Designing a minibinder against a UspA domain-containing protein

The starting design is an 81-residue minibinder with four helices, lying against a helical surface of a UspA domain-containing protein from Catellatospora chokoriensis. The structures and binding effects all come from computation, not measurement, and may be mistaken.

Target sequence: MRGLRWKQCEQPVTALRRAAWHGYLAVIAGLAPALRDVSTPDEQVTAEFAALGAHLHVHAGLWGEDGLRLVAVAARADAMFVAGDRTGSMVLTRALARRLFILSRSTPTRSQGGEDRPRPSGAAG

Starting binder sequence: MTEAERERKIAEIVELRKKIDEIDFGEYPKEGHPQFSGLEKWANEEEDDAEFIAFLRTIPAKELRAQLKSLKRVYRRAKAQ

This is the structural model for those sequences.
């Protein structure tokens, strides 16, 4: 169903950055503190991973290949937590946070194409 | 919200995210961990505060206030450990 208005199309670069920024905030304001505080109930940490995963799934298309990798890394960090490997979970969570922050500040890097692409044609010519 | 107030909140967000990042992640490996294998380049790109500040200037005032409030709460809780 693509007949609805596309708010993202009205601000495509801003939508990409905002979604990444919101994901970053979910990590540093929710998931990472929950992981770091050993008194946090496991259920709460799992809920934080679920919320992050949902956010990443909803917005993955904005980030191209990065979107797929973000989803996969988040799922792996969750699985490591469930398996009792808290350090491994936090290492991957840090990778998520760093990549989301990179995506939020801007400019698509080589991660999108891995090769020189024609410019996006500027003002849609 | 005034322009001066907006810029002050942006500056606070920039500083708070750095402080929280260090508290949350500073004791964990940035590279060399088996689970980090293959992710070093992806996760360790250079950071640029100027680009981040420019992005924060695009966030609506209501949202910016809510995000700063959340970051202050997170930071206070992290420091109280």
């Amino acid at each position: 169903m693509r007949g609805l208005r596309w708010k993202q199309c009205e601000q495509p670069v801003t939508a990409l950055r905002r979604a990444a920024w919101h994901g970053y905030l979910a990590v540093i304001a929710g998931l990472a503190p929950a992981l770091r505080d050993v008194s946090t109930p496991d259920e709460q940490v799992t809920a934080e991973f679920a919320a992050l995963g949902a956010h990443l799934h909803v917005h993955a298309g904005l980030w191209g290949e990065d979107g797929l990798r973000l989803v996969a890394v988040a799922a792996r960090a969750d699985a490591m937590f469930v398996a009792g490997d808290r350090t491994g979970s936090m290492v991957l969570t840090r990778a998520l946070a760093r990549r989301l922050f990179i995506l939020s500040r801007s400019t698509p890097t080589r991660s999108q194409g891995g090769e020189d692409r024609p410019r996006p044609s500027g003002a849609a010519g | 919200m005034t322009e001066a107030e907006r810029e002050r909140k942006i500056a606070e967000i920039v500083e708070l995210r750095k402080k929280i990042d260090e508290i949350d992640f500073g004791e964990y490996p940035k590279e060399g961990h088996p689970q980090f294998s293959g992710l070093e380049k992806w996760a360790n790109e250079e950071e640029d505060d100027a680009e981040f500040i420019a992005f924060l200037r695009t966030i609506p005032a209501k949202e910016l206030r809510a995000q700063l409030k959340s970051l202050k709460r997170v930071y206070r809780r992290a420091k109280a450990q």

The binder's helices 1, 3 and 4 gather around target Trp21 and its neighbors. Binder Phe25 rests against target Ala32, Met90 and Ala97, while the following loop and helix 2 run along the target helix bearing Arg94, Arg98 and Arg99.

Each mutant is made from and compared with the current lead, the best design so far. Residues belong to the binder unless marked as the target's.

1. What follows from Asn44Asp, in the loop after helix 2, with Ala50Glu in helix 3? The predicted effect is positive, and this mutant becomes the current lead. Asn44 hydrogen-bonds to target Arg98, whereas Asp44 only grazes target Ile102, and position 50 has no lasting contact either way. Added negative charge may suit this arginine-rich surface, but the contacts do not explain the gain.

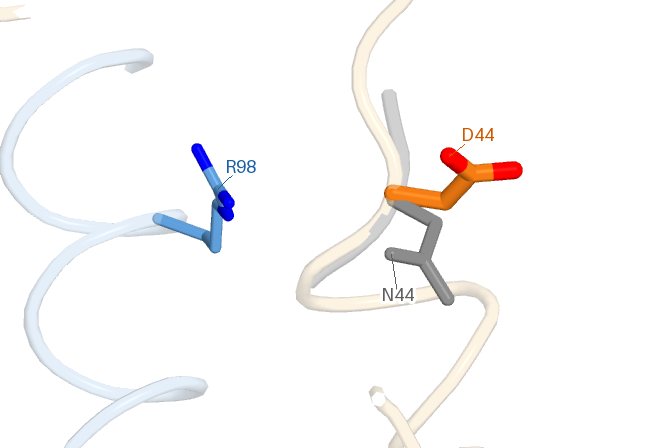
Asn44Asp beside target Arg98, with the old side chain in gray, the new one in orange and target residues in blue. Dashes in these pictures mark polar contacts in a single prediction; only those that persist from model to model count as bonds in the text.

2. How does Glu51Tyr in helix 3 fare with Leu71Met in helix 4? Predicted affinity is much lower. Tyr51 exchanges a salt bridge with target Arg105 for packing on target Thr107. Met71 moves from target Leu25 to Trp21, which Ile13 and Leu56 no longer touch. Disturbed packing around that tryptophan may be the cost.

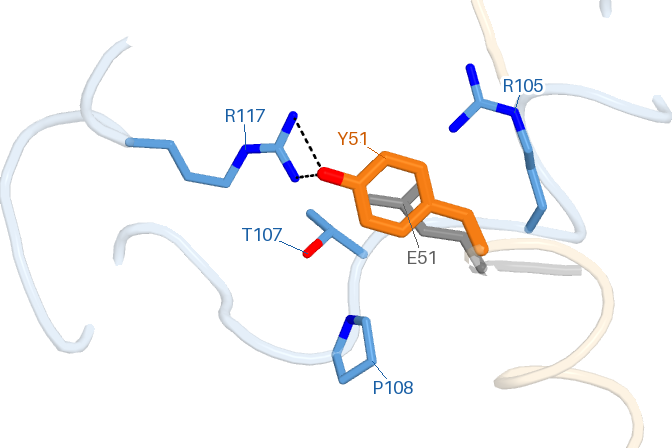
Glu51Tyr with target Arg105, Thr107, Pro108 and Arg117.

3. What about Ala43Asp in helix 2 and Thr58Trp in helix 3? The pair is predicted to be harmful. Asp43 trades packing on target Ala95 for a salt bridge with target Arg98, and Trp58 reaches target Gln8 and Arg17, where threonine had no steady partner. The binder shifts, however, losing hydrogen bonds to target Arg76 and His22, which may outweigh the additions.

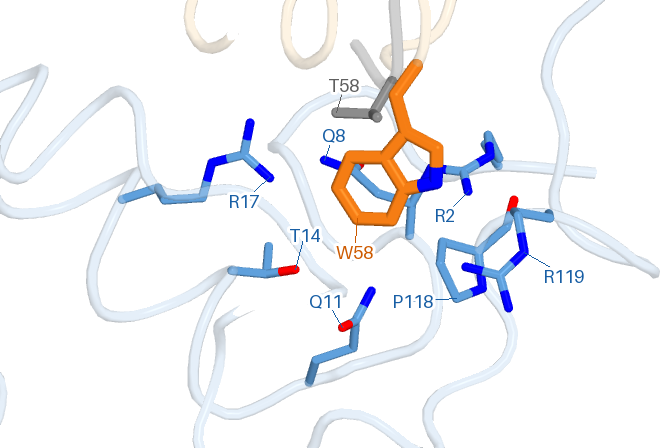
Thr58Trp near target Gln8, Thr14 and Arg17, with the old binder laid onto the new pose.

4. How do Asp24Tyr in helix 1 and Val74Thr in helix 4 affect the design? Predicted affinity is higher, and both replacements pass into the current lead. Tyr24 keeps the aspartate's contacts with target Ala32 and Pro33 and extends to target Arg36, while Thr74 touches target Ala29 as valine did. A ring plausibly suits this largely nonpolar patch, though neither replacement is tested alone.

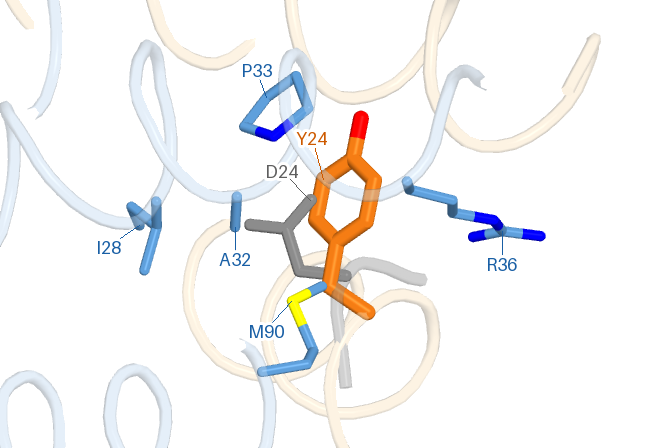
Asp24Tyr with target Ala32, Pro33 and Arg36.

5. What happens with Phe55Asp in helix 3 and Glu63Lys in helix 4? The predicted effect is strongly negative. Asp55 forms a salt bridge with target Arg17 but abandons the phenylalanine's packing on target Arg18 and Trp21. Glu63 pairs with target Arg18 and hydrogen-bonds to target His22; lysine loses both links and brings like charges together. Lost packing and repulsion probably both contribute.

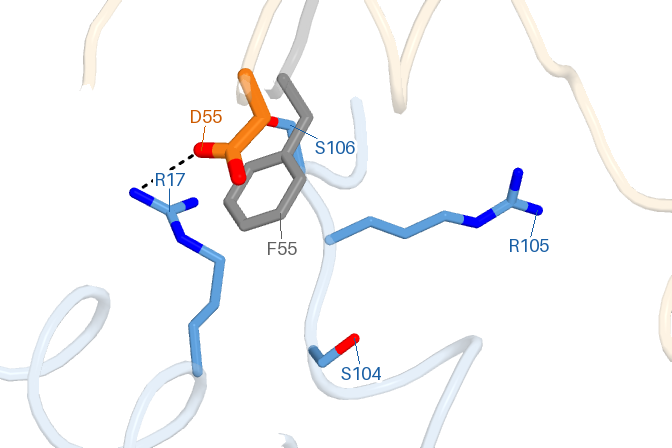
Phe55Asp near target Arg17 and Arg105, with the old binder laid onto the new pose.

6. Where does Tyr24Met lead when joined by Gln67Phe in helix 4? Predicted affinity falls. Met24 gains target Ile28 but lets go of target Arg36. Phe67 packs on target Trp21, His22 and Leu25, yet cannot make the glutamine's hydrogen bond to Trp21, a polar link that extra packing may not replace.

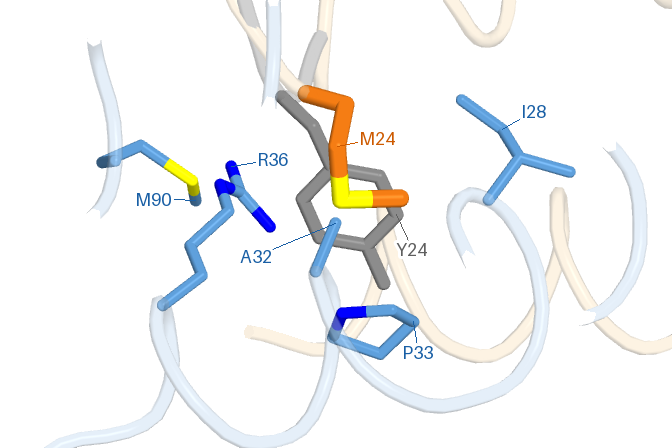
Tyr24Met with target Ile28, Ala32, Pro33 and Arg36.

7. What results from Tyr24Leu with Glu51Lys? The pair is predicted to be harmless, with no clear gain, so the current lead stays. Leu24 covers target Ile28, Ala32 and Pro33 but not Arg36. Lys51 gives up the salt bridge to target Arg105 and touches target Thr107. Neither the ring nor that bridge appears essential.

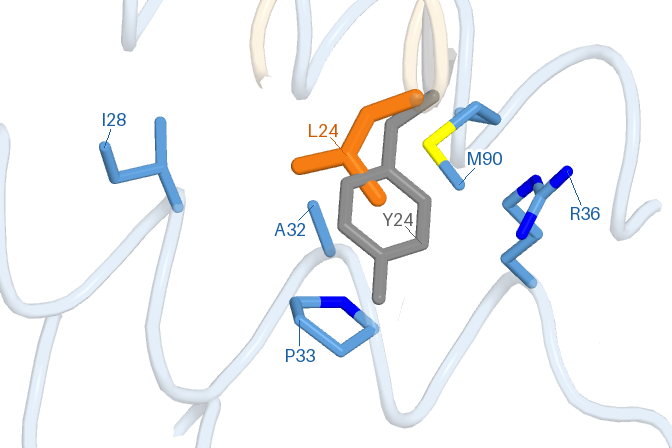
Tyr24Leu with target Ile28, Ala32, Pro33 and Arg36.

8. And if Tyr24Leu comes with Phe52Leu in helix 3? Predicted affinity is about the same. Leu24 again trades target Arg36 for Ile28. Leu52 loses the phenylalanine's reach to target Arg105 but retains target Trp21 and Phe101, suggesting that a sizable nonpolar side chain is enough here.

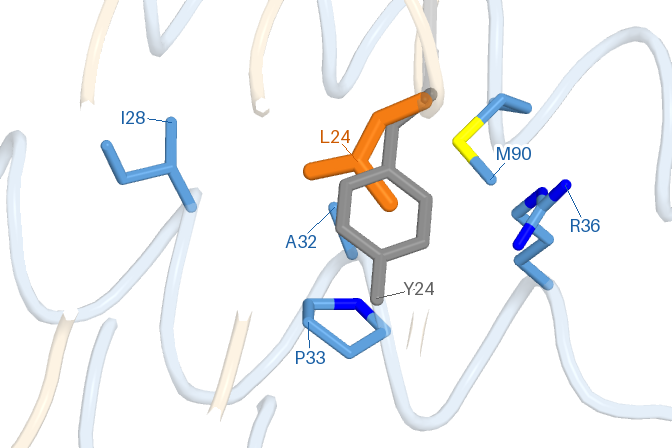
Tyr24Leu beside target Ile28, Ala32 and Pro33.

9. How does the binder respond to Arg17Tyr in helix 1 with Gln67Met? The combination is predicted to be very harmful. Tyr17 still packs on target Tyr24 and Phe101 but lacks the arginine's hydrogen bond to that tyrosine, and Asp21 loses its own. Met67 touches target Trp21 without hydrogen-bonding and leaves target Leu25. Losing polar links at both sites may explain the drop.

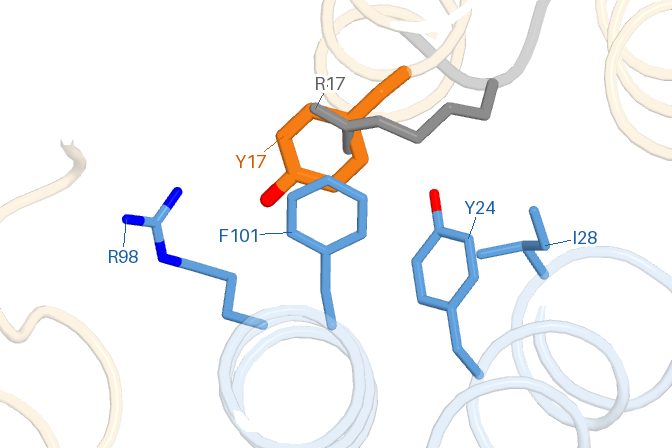
Arg17Tyr with target Tyr24, Ile28, Arg98 and Phe101.

10. What do Glu51Asn and Thr58Tyr do together? The predicted effect is neutral. Asn51 swaps the salt bridge with target Arg105 for a backbone hydrogen bond with target Arg17. Tyr58 merely brushes target Thr14, as threonine brushes target Arg18, so both positions look peripheral.

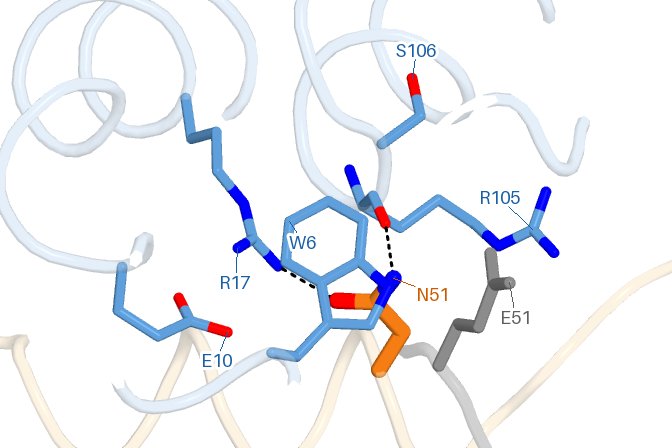
Glu51Asn near target Arg17, Arg105 and Ser106.

11. What comes of Glu46Asp, in the loop before helix 3, with Gln81Met at the C-terminus? Predicted affinity hardly moves. Asp46 makes a salt bridge with target Arg105 in place of a backbone hydrogen bond, and Met81 lies on target Arg36 as glutamine does. Much the same partners remain engaged.

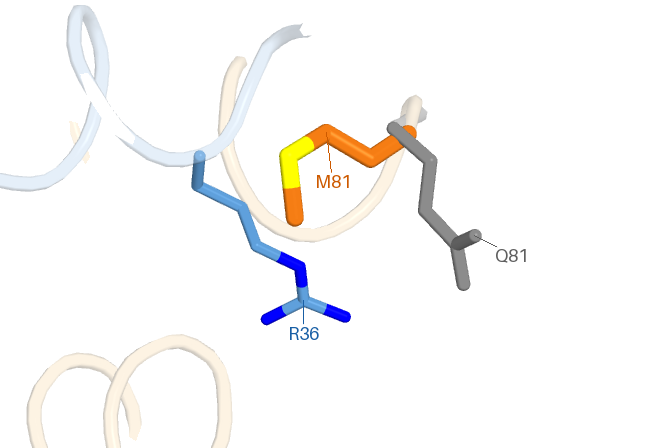
Gln81Met beside target Arg36.

12. How does Phe25Leu in helix 1 fare with Pro29Leu in the following loop? These replacements are predicted to be harmless. Leu25 keeps target Ala32 and Arg94, with a backbone hydrogen bond to the latter, but loses target Met90, Thr93 and Ala97. Leu29 packs on target Arg94, whereas proline only skims target Val91, and may offset the loss.

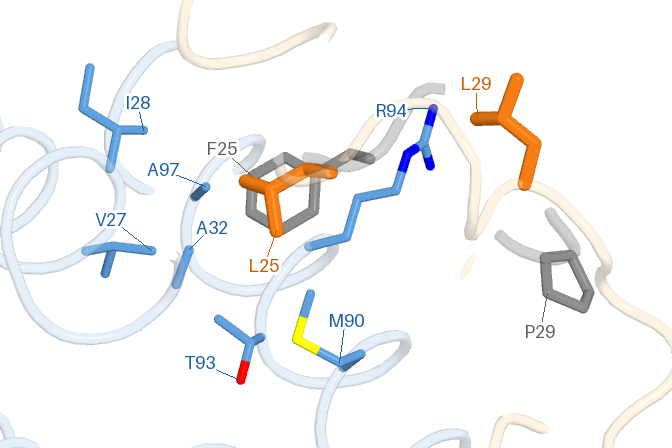
Phe25Leu and Pro29Leu with target Ala32, Met90, Thr93, Arg94 and Ala97.

13. What is the effect of Asp21Glu in helix 1 with Phe52Leu? Predicted affinity is essentially unchanged. The longer Glu21 keeps the hydrogen bond to target Tyr24, packs against it and reaches target Arg98 for a salt bridge, though Arg17 loses its bond to that tyrosine. Leu52 again holds target Trp21 and Phe101 while releasing Arg105.

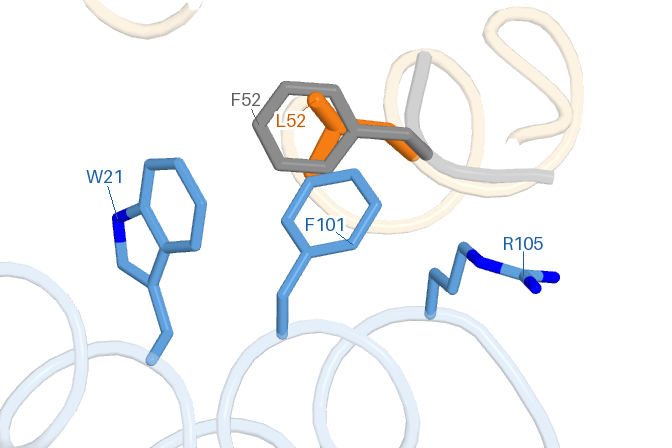
Phe52Leu with target Trp21, Phe101 and Arg105.

14. What if Asp21Gln accompanies Phe55Asp? The predicted effect is negative. Gln21 loses the hydrogen bond to target Tyr24 and makes only glancing contacts. Asp55 forms salt bridges with target Arg17 and Arg105 but again leaves target Trp21. Both Asp55 mutants decline, suggesting that charge pairing is a poor substitute for the ring's packing.

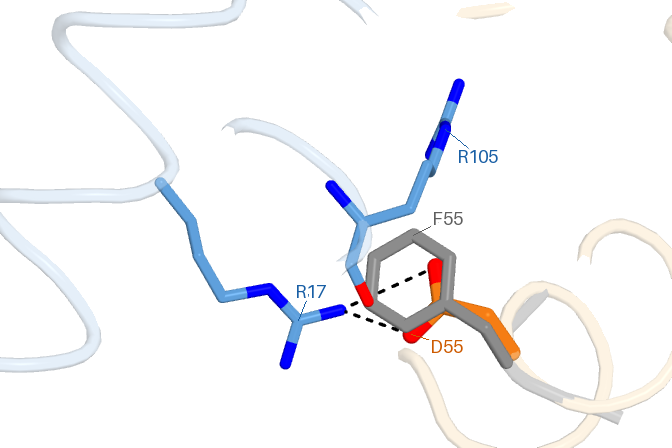
Phe55Asp with target Arg17 and Arg105, the old binder laid onto the new pose.

15. How does Tyr24Phe perform with Gln67Leu? Predicted affinity is lower. Phe24 preserves the tyrosine's contacts with target Ala32, Pro33 and Arg36. Leu67 packs on target Trp21 and Leu25 but cannot hydrogen-bond. Every nonpolar replacement of Gln67 comes with a decline, which points to that bond, although each has a companion change.

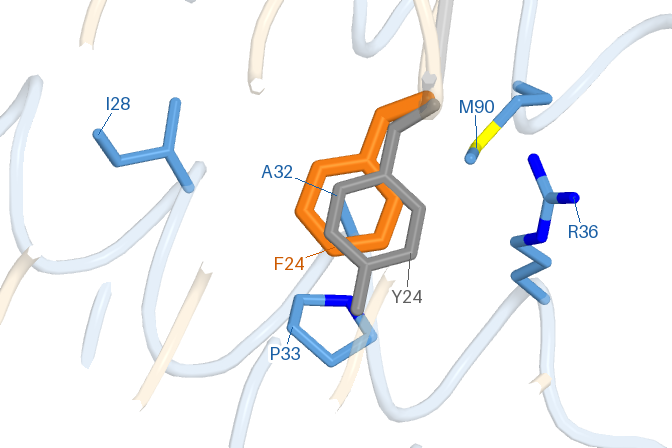
Tyr24Phe with target Ala32, Pro33 and Arg36.

16. What follows from Leu71Gly and Ala78Val, both in helix 4? The pair is predicted to be very harmful. Leu71 packs on target Leu25 and Ile28, while Ala78 has no steady partner. The mutant cannot be placed reliably, so its contacts are unknown. Glycine removes a nonpolar side chain and tends to weaken helices, which could account for this.

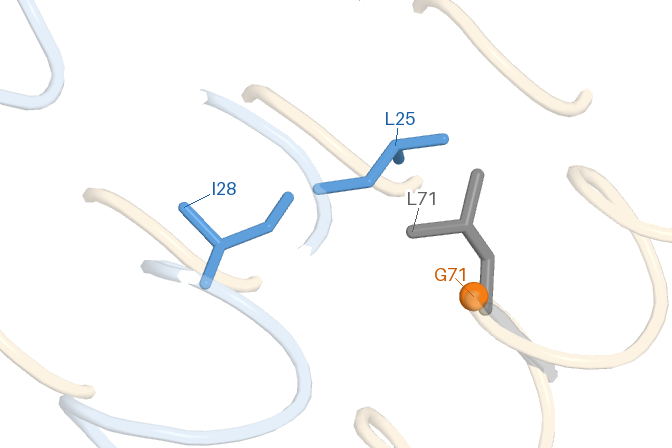
Leu71Gly near target Leu25 and Ile28, with the mutant laid onto the earlier design's pose.

17. What happens with Arg17Ala and Phe52Thr? Predicted affinity drops. Ala17 still touches target Tyr24, without the hydrogen bond, and Thr52 keeps only target Trp21. Both smaller side chains lose target Phe101, and uncovering that ring is a plausible cause.

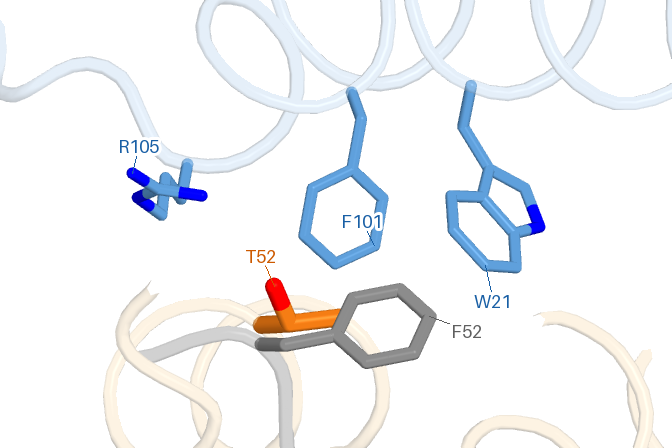
Phe52Thr with target Trp21, Phe101 and Arg105.

18. How does Ala43Asp fare alongside Glu51Asn? The predicted effect is negligible. Asp43 leaves target Ala95 and forms salt bridges with target Arg94 and Arg98, while Asn51 trades target Arg105 for hydrogen bonding to target Arg17. Asp43 thus seems tolerable, hinting that Trp58 or the pairing caused the decline in mutant 3.

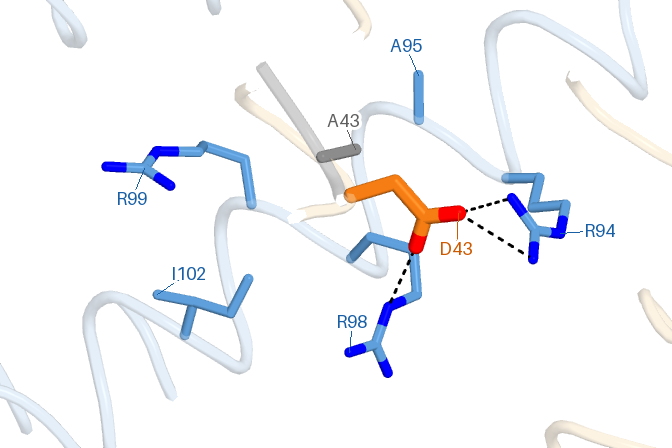
Ala43Asp with target Arg94, Ala95, Arg98 and Arg99.

19. What results from Arg17Lys with Lys30Tyr, in the loop after helix 1? The pair is predicted to be helpful, and the mutant becomes the current lead. Lys17 retains packing on target Tyr24 and Phe101, though it loses the hydrogen bond and sits near the like charge of target Arg98. Tyr30 spreads over target Val91, Arg94 and Ala95, where lysine touches only Arg94. Broader packing and one less positive charge beside Arg94 may help, but the replacements are not tested separately.

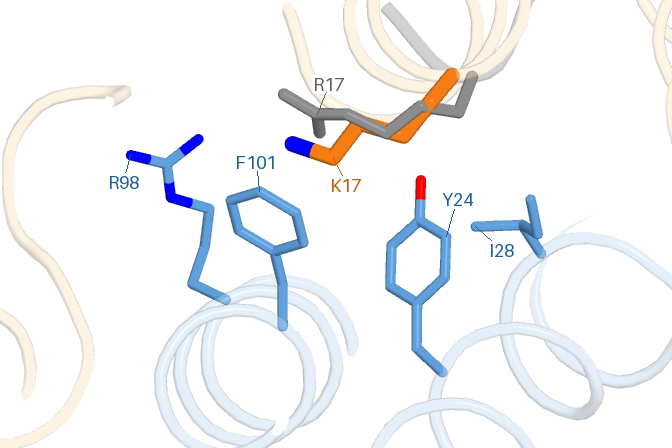
Arg17Lys with target Tyr24, Ile28, Arg98 and Phe101.

Mutant 19 is the best design overall, carrying Arg17Lys, Asp24Tyr, Lys30Tyr, Asn44Asp, Ala50Glu and Val74Thr. Its interface is modelled with confidence, and its predicted affinity is much higher than that of the starting design.

Final binder sequence: MTEAERERKIAEIVELKKKIDEIYFGEYPYEGHPQFSGLEKWADEEEDDEEFIAFLRTIPAKELRAQLKSLKRTYRRAKAQ

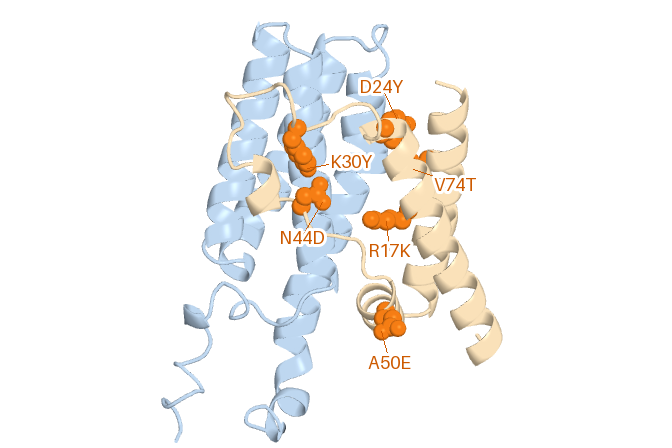
The final complex, with the target in pale blue, the binder in pale orange and side chains that differ from the start as orange spheres.

The predictions favor a binder that covers target Trp21, Leu25 and Phe101 with nonpolar side chains: phenylalanine at 55, phenylalanine or leucine at 52, and leucine at 71. They also favor a long, flexible side chain at 17, tyrosine or leucine at 24 over target Ala32 and Pro33, and tyrosine at 30 along target Val91 to Ala95. Phe36 and Trp42 pack extensively too, but are never varied.

Among polar residues, the predictions favor Gln67 for its hydrogen bond to target Trp21, an acid at 21 for target Tyr24, Glu63 for target Arg18, and acidic loop residues near target Arg98. Position 51 accepts several polar side chains. Since all replacements come in pairs, these preferences are inferences. The predictions argue against charge at 55, lysine at 63, nonpolar residues at 67, glycine at 71, shrinking 17 and 52 together, and added bulk that shifts the binder or loosens its hold around target Trp21.